# Nanobody design against a bS18 acetyltransferase

The target is [ribosomal protein bS18]-alanine N-acetyltransferase from Halomonadaceae.

Target sequence: MTEAQRLALQALNGRYLAELAALERLGQRYPWSEGQLAKALDDADTNVWGALAGEGYVLGFAVLCRLPFDAELQAITVAPAARRQGIAGALLVRLEQQARAWGSERLLLEVRESNTAAIALYRGHGFVEDGRRRGYYPALAGQREDALLMSRPLI

Starting nanobody, numbered sequentially along the chain: EVQLLESGGGLVQPGGSLRLSCAASGFTSDDDMMSWVRQAPGKGPEWVSGIELDDGNIYYADSVKGRFTISRDNSKNTLYLQMNSLRAEDTAVYYCARGRSTDGPYRLRIKYRGQGTLVTVSS

The predicted pose of the binder on its target:
Amino acid sequence: MTEAQRLALQALNGRYLAELAALERLGQRYPWSEGQLAKALDDADTNVWGALAGEGYVLGFAVLCRLPFDAELQAITVAPAARRQGIAGALLVRLEQQARAWGSERLLLEVRESNTAAIALYRGHGFVEDGRRRGYYPALAGQREDALLMSRPLI
Amino acid sequence: EVQLLESGGGLVQPGGSLRLSCAASGFTSDDDMMSWVRQAPGKGPEWVSGIELDDGNIYYADSVKGRFTISRDNSKNTLYLQMNSLRAEDTAVYYCARGRSTDGPYRLRIKYRGQGTLVTVSS
Repeated sequence: MTEAQRLALQALNGRYLAELAALERLGQRYPWSEGQLAKALDDADTNVWGALAGEGYVLGFAVLCRLPFDAELQAITVAPAARRQGIAGALLVRLEQQARAWGSERLLLEVRESNTAAIALYRGHGFVEDGRRRGYYPALAGQREDALLMSRPLI
Repeated sequence: EVQLLESGGGLVQPGGSLRLSCAASGFTSDDDMMSWVRQAPGKGPEWVSGIELDDGNIYYADSVKGRFTISRDNSKNTLYLQMNSLRAEDTAVYYCARGRSTDGPYRLRIKYRGQGTLVTVSS
């Protein structure tokens, strides 16, 4: 291994809660609440993975939940200032590795249909659309937005 | 607390019948599908049949059409699978499962599963 460790990928625990909540508010139009993040950090079937800078700051994180047959990516957030540096892709690769270690059949996710950047990222990582839920997400002015359901086979 | 409890498995001869039951409790959503999923030894899980909770539409895998019948007793929160004309390849652990419905049974997103009940079809 070389000095190409500009990212440290590690499982995070509850000590990171305040930092993750701040990052989520900064990095998402529709952020998870601090309570949702706390629950994910404490849940035995949920892993929160972080991408940390050399100084230990969290540059991005993702939430992976173990399901009976599959695994689900429930959140992925990268700090705006750290975007376009491959951090989300690195997190996805780590989540795929964890899901395979669990024996998961597929990695699943749900994404706002308007989130074209995330959809492009997921397609680049072998995800395909396999469903849609109409009006799943709340949107501005009381409107609703569809969710695209995407998955990637791991076996 | 969410609970799914399967029963009714056992040893049966080829051509025989068996009825599986699943007691469900603790669920508050009606946009899910209740399903039977089976897993044969050394193989991945295979979706068998499901009922959409919102409109009652029923679906079957091709491998079981005409032989298996899924049903639900809403008054008891119980899901059933009547299995007729059983074959050796039906041998598996059968799970009662619940998840979000999608645009097809192969894309069902299972959120909950019971402990399973073993069905063995053997002479």

All structures and effects on binding here are computed predictions that no experiment has tested.

## CDR3 and the target's strands

Q: The first candidate makes the change K111Y in the binder's CDR3 loop. K111 lies against target L67 and forms a salt bridge with target E72. How does tyrosine compare?

A: The modelled interface improves. Y111 keeps the L67 contact and both touches and hydrogen-bonds to E72, so the ring probably adds packing while retaining a polar link. This becomes the parent sequence, the best design so far, from which the next candidate is made and against which it is judged.

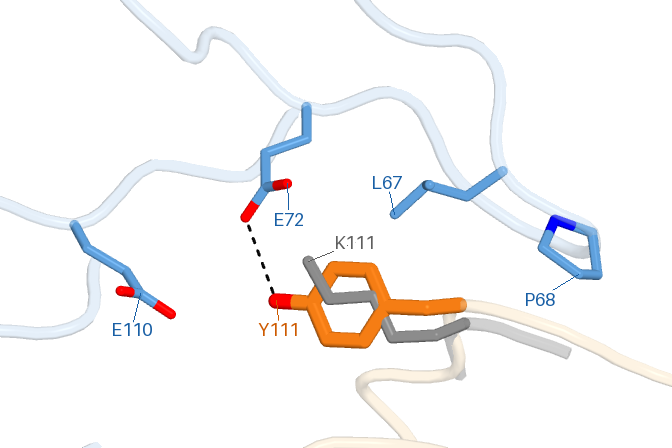
K111Y beside target L67, P68, E72 and E110, with the old side chain gray, the new one orange and target residues blue. Throughout, dashed lines are the polar contacts of just the one model drawn; only those that persist from model to model count as bonds in the text.

Q: Binder S101, in CDR3, only grazes target R133. What does S101Y do?

A: It ranks worse. Y101 finds no lasting partner, and framework Y95 loses contact with target F69. The added bulk may disturb how the binder sits.

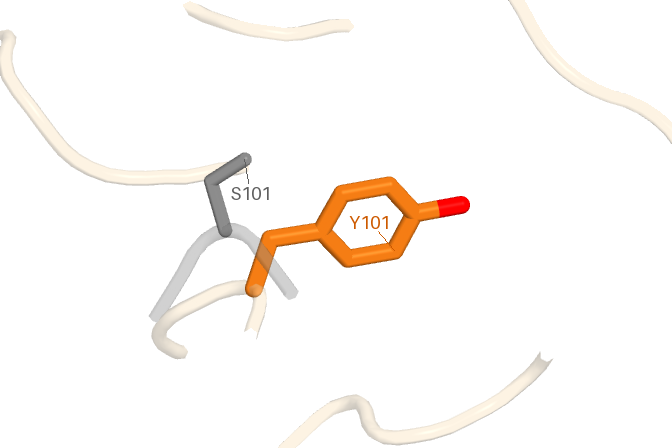
S101Y, with the old binder overlaid on the new pose and no target residue near enough to draw.

Q: Binder R109 rests on target L108 and L149, pairs with D130 and hydrogen-bonds to the M150 backbone. Binder Y111 meets target L67 and E72. What follows from R109S+Y111F?

A: The candidate ranks far worse and has no reliable placement on the target. Losing arginine's reach and charge, tyrosine's hydroxyl, or both could be responsible.

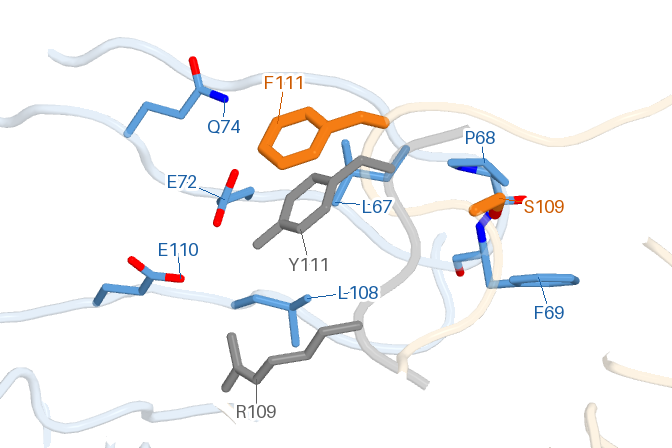
R109S+Y111F overlaid on the earlier pose, near target L67, E72, L108 and E110.

Q: In CDR3, T102 touches target L149, Y106 has no steady partner, and Y111 engages target L67 and E72. How does T102N+Y106Q+Y111M fare?

A: It is expected to be a weaker binder. N102 only brushes D130 and L149, Q106 remains unengaged, and M111 keeps just L67. The missing E72 hydrogen bond is a plausible cost, though no change is isolated.

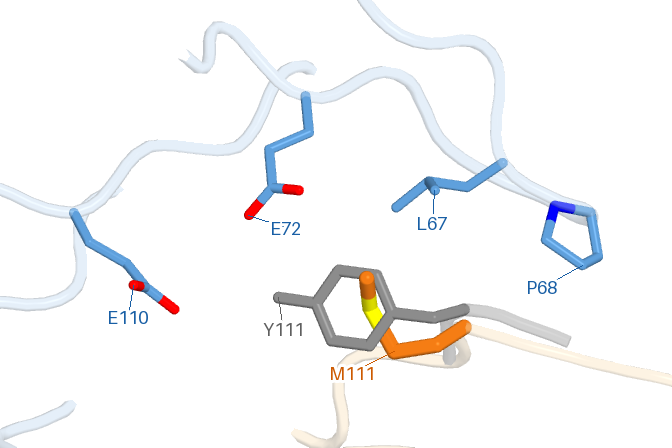
Y111M beside target L67, P68, E72 and E110.

## Around target D130, R133 and L149

Q: Binder R100, in CDR3, forms a salt bridge with target E110 but lies against the similarly charged R133. Binder R109 contacts target L108, D130, L149 and M150. What happens with R100F+R109H?

A: The candidate ranks better and becomes the parent sequence. F100 lies against target R132, R133 and L149, while H109 touches L108, D130 and L149 and hydrogen-bonds to D130. Binder D32 and R107 gain salt bridges to target R133 and D130, respectively, and binder T102 trades L149 for a hydrogen bond to the R132 backbone. Binder I110 and Y111 release target P68 and L67. Phenylalanine plausibly relieves repulsion and offers a flat surface to the target's arginines.

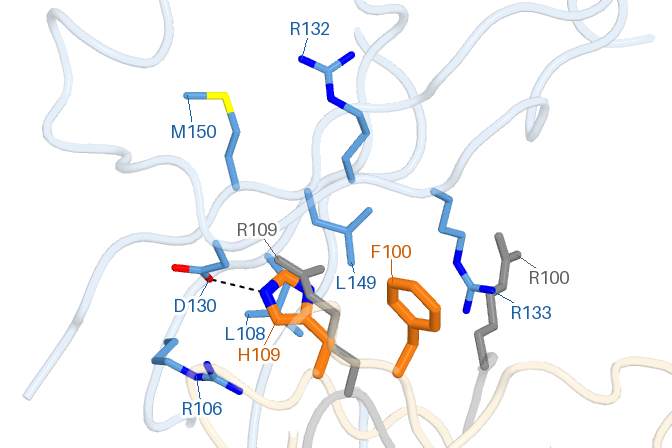
R100F+R109H among target L108, D130, R132, R133 and L149.

Q: Binder F100 now touches target R132, R133 and L149. What if F100R restores arginine while H109 stays?

A: The modelled interface deteriorates. R100 regains the E110 salt bridge but again sits beside R133, and the new bonds from binder D32 and T102 disappear. This single change shows that F100 contributes, probably because a neutral ring suits this positive patch.

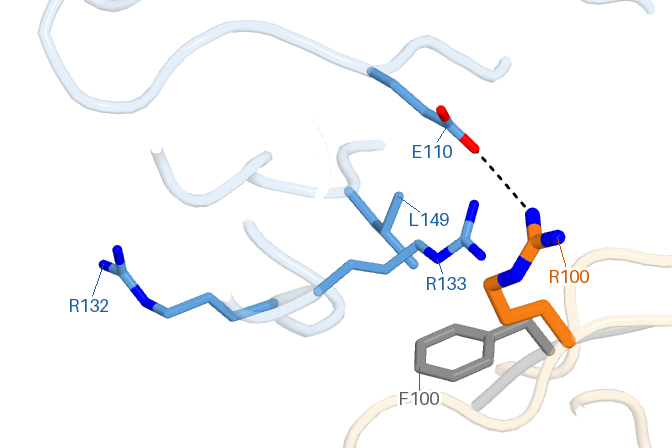
F100R beside target E110, R132, R133 and L149.

Q: The binder's own L108, in CDR3, hydrogen-bonds through its backbone to target R106. What is the effect of L108I?

A: It ranks far worse. The backbone bond survives, binder H109 loses its packing against target D130, and binder T102 and Y111 gain contacts. These shifts do not explain so large a drop. Isoleucine's branching near the backbone might strain the loop.

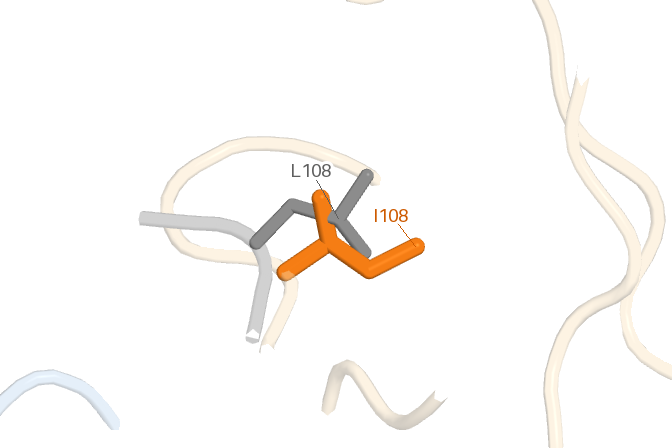
L108I, with no target residue near enough to draw.

Q: Binder H109 contacts target L108, D130 and L149, and in this parent sequence Y111 hydrogen-bonds to target E110. How does H109V+Y111I compare?

A: A much weaker binder is expected, and no dependable pose emerges. Neither new side chain can hydrogen-bond to the target's acidic residues, which may be the cause, but their effects cannot be separated.

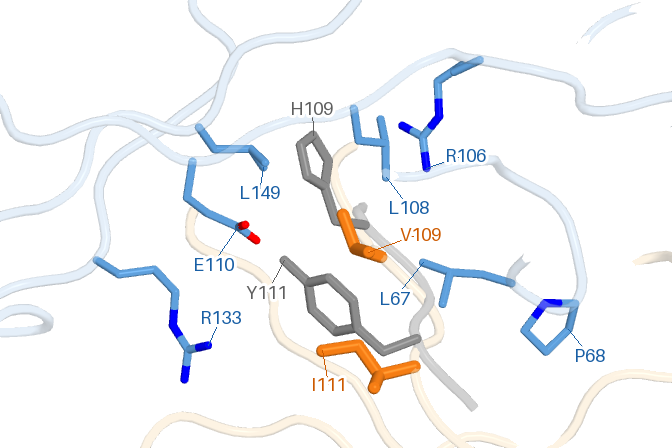
H109V+Y111I near target L67, L108, E110 and L149.

Q: Binder F100 spans target R132, R133 and L149. What does F100V do?

A: The candidate ranks worse. V100 reaches only R133, and the salt bridges from binder D32 and R107 are lost. Being uncharged is apparently not enough here, and side-chain size probably matters too.

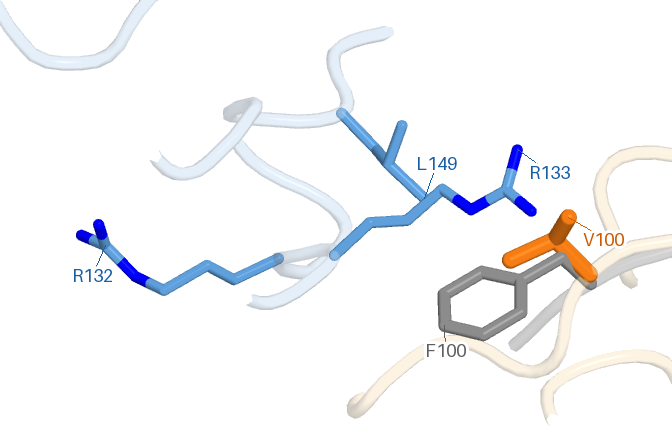
F100V beside target R132, R133 and L149.

## CDR1 and CDR3 along the target's surface

Q: S29 in CDR1 skims target R133. In CDR3, R107 forms a salt bridge with target D130, and H109 touches target L108, D130 and L149. How does S29F+R107Y+H109R fare?

A: The modelled interface deteriorates. F29 has no stable contact, Y107 touches D130 without a salt bridge, and binder D32 lets go of R133. R109 pairs with D130 and bonds to the backbone of target L109 and M150, but the losses seem to outweigh this.

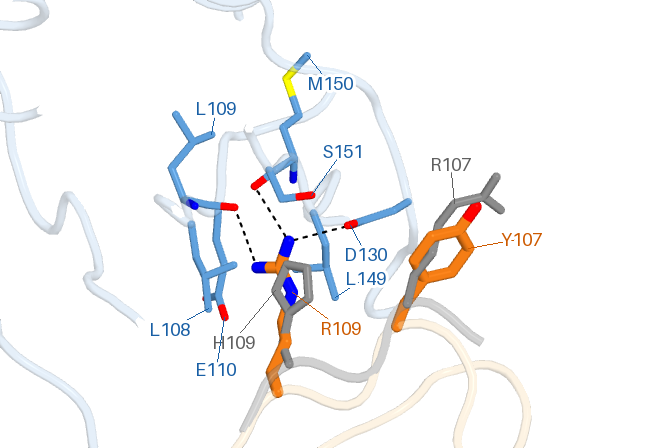
R107Y+H109R near target L108, L109, D130, L149 and M150.

Q: Binder F100 and H109 share target L149, with F100 also on R132 and R133, and H109 on L108 and D130. What comes of F100M+H109T?

A: It ranks far worse. The binder shifts, leaving M100 with only target R133 and T109 with only target L108. Binder D31, D32 and T102 lose their polar links. The new pair probably covers too little of this surface to hold the loop in place.

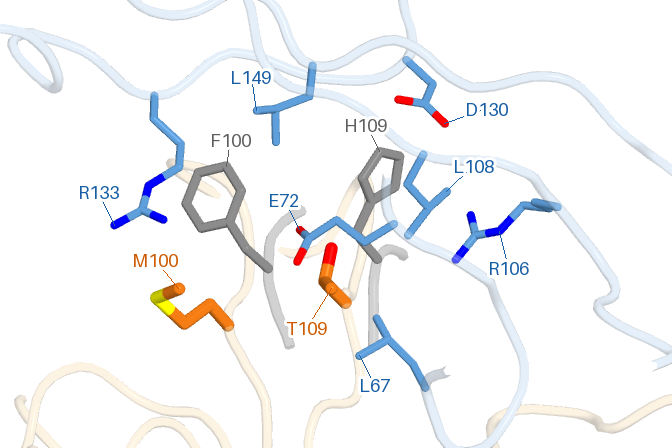
F100M+H109T near target L108, D130, R133 and L149.

Q: Binder T102 hydrogen-bonds to the target's R132 backbone, and Y111 to target E110. What about T102N+Y111E?

A: This candidate is expected to be a far weaker binder, and its position on the target is uncertain. Repulsion between E111 and target E72 and E110 is a reasonable guess, although N102 may share the blame.

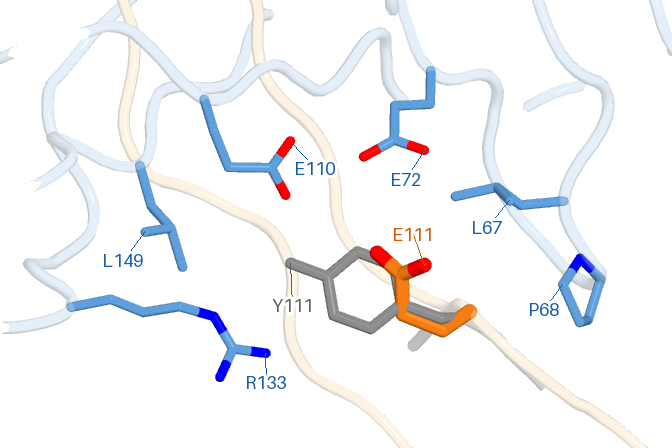
Y111E overlaid on the earlier pose, near target L67, E72, E110 and R133.

Q: D31 in CDR1 forms a salt bridge with target R133, which binder F100 touches along with R132 and L149. How does D31Q+F100V compare?

A: It ranks worse. Q31 hydrogen-bonds to the target's R134 backbone and V100 touches R133 and L149, but binder T102 loses its bond to R132. Since F100V also ranks worse alone, the missing ring is the likelier cause.

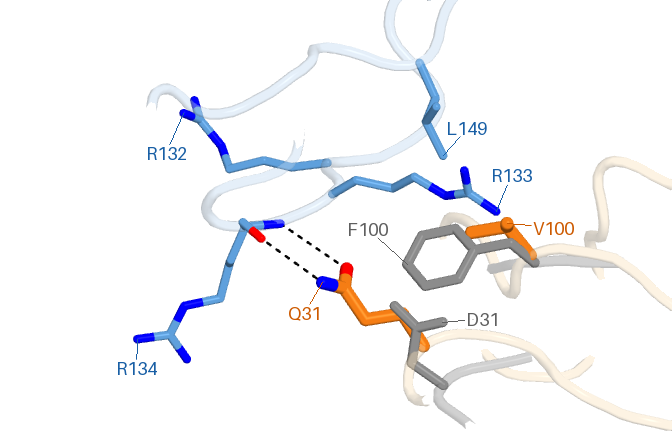
D31Q+F100V beside target R132, R133, R134 and L149.

Q: Binder F100 sits on target R132, R133 and L149, while binder R107 and H109 both bond to target D130. What does F100R+R107Y+H109R give?

A: A weaker binder is expected. R109 makes its salt bridge and backbone bonds, Y107 touches target D130 and G131, and binder Y111 switches from E110 to E72. R100 again brings positive charge to R133, a likely cost given how F100R fares alone.

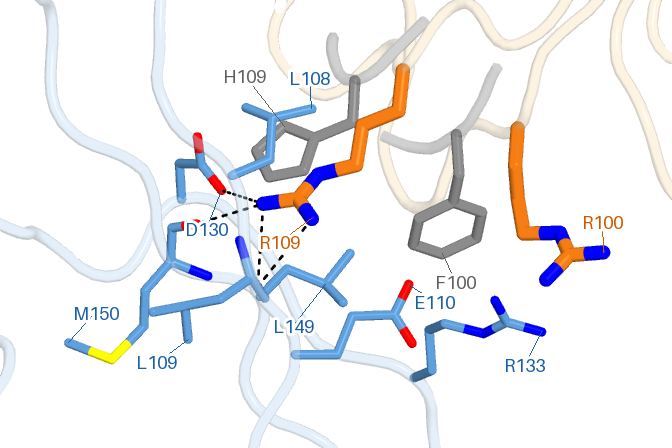
F100R+H109R near target L108, D130, R133, L149 and M150.

Q: Binder D31 and R107 form salt bridges with target R133 and D130, respectively, and binder H109 hydrogen-bonds to D130. What happens with D31L+R107N+H109R?

A: The modelled interface improves, and these changes are kept. N107 hydrogen-bonds to the D130 backbone, while R109 pairs with its side chain, rests on target L108 and L149, and bonds to the L109 and M150 backbone. L31 has no steady partner, and binder D32 and T102 lose their bonds, but the binder's D30 backbone now bonds to R133. Contacts with target L67 and P68 return. N107 and R109 may complement each other around D130, though no change can be credited alone.

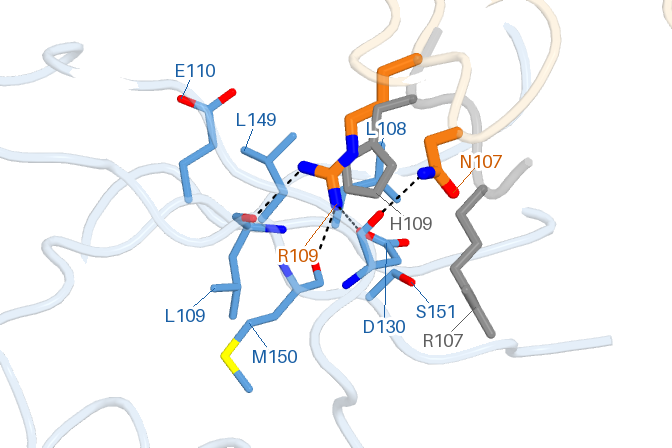
R107N+H109R near target L108, L109, D130, L149 and M150.

## The whole interface

The best design carries D31L+R100F+R107N+K111Y, with position 109 back to its original arginine. It ranks far better than the start, and its interface is predicted with confidence.

Final sequence: EVQLLESGGGLVQPGGSLRLSCAASGFTSDLDMMSWVRQAPGKGPEWVSGIELDDGNIYYADSVKGRFTISRDNSKNTLYLQMNSLRAEDTAVYYCARGFSTDGPYNLRIYYRGQGTLVTVSS

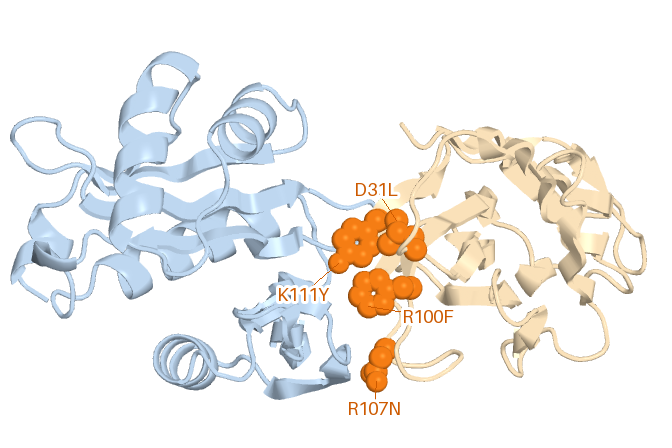
The final complex, with the target pale blue, the binder pale orange and side chains that differ from the start as orange spheres.

The predictions favor a binder whose CDR3 carries the interface. They prefer phenylalanine at 100, against target R133 and L149, and tyrosine at 111, within hydrogen-bonding reach of target E72 or E110. Position 109 suits arginine or histidine, which can cover target L108 and L149 while bonding to D130. In the best design, arginine there is accompanied by asparagine at 107. Binder position 108 is best left as leucine. Binder V37, P45, Y95, I110 and R113 surround target F69, though none is varied here.

The predictions disfavor arginine or valine at 100, tyrosine at 101 and especially isoleucine at 108. Short side chains at 109 and replacements for Y111 also look unfavorable, although that evidence comes only from combined changes.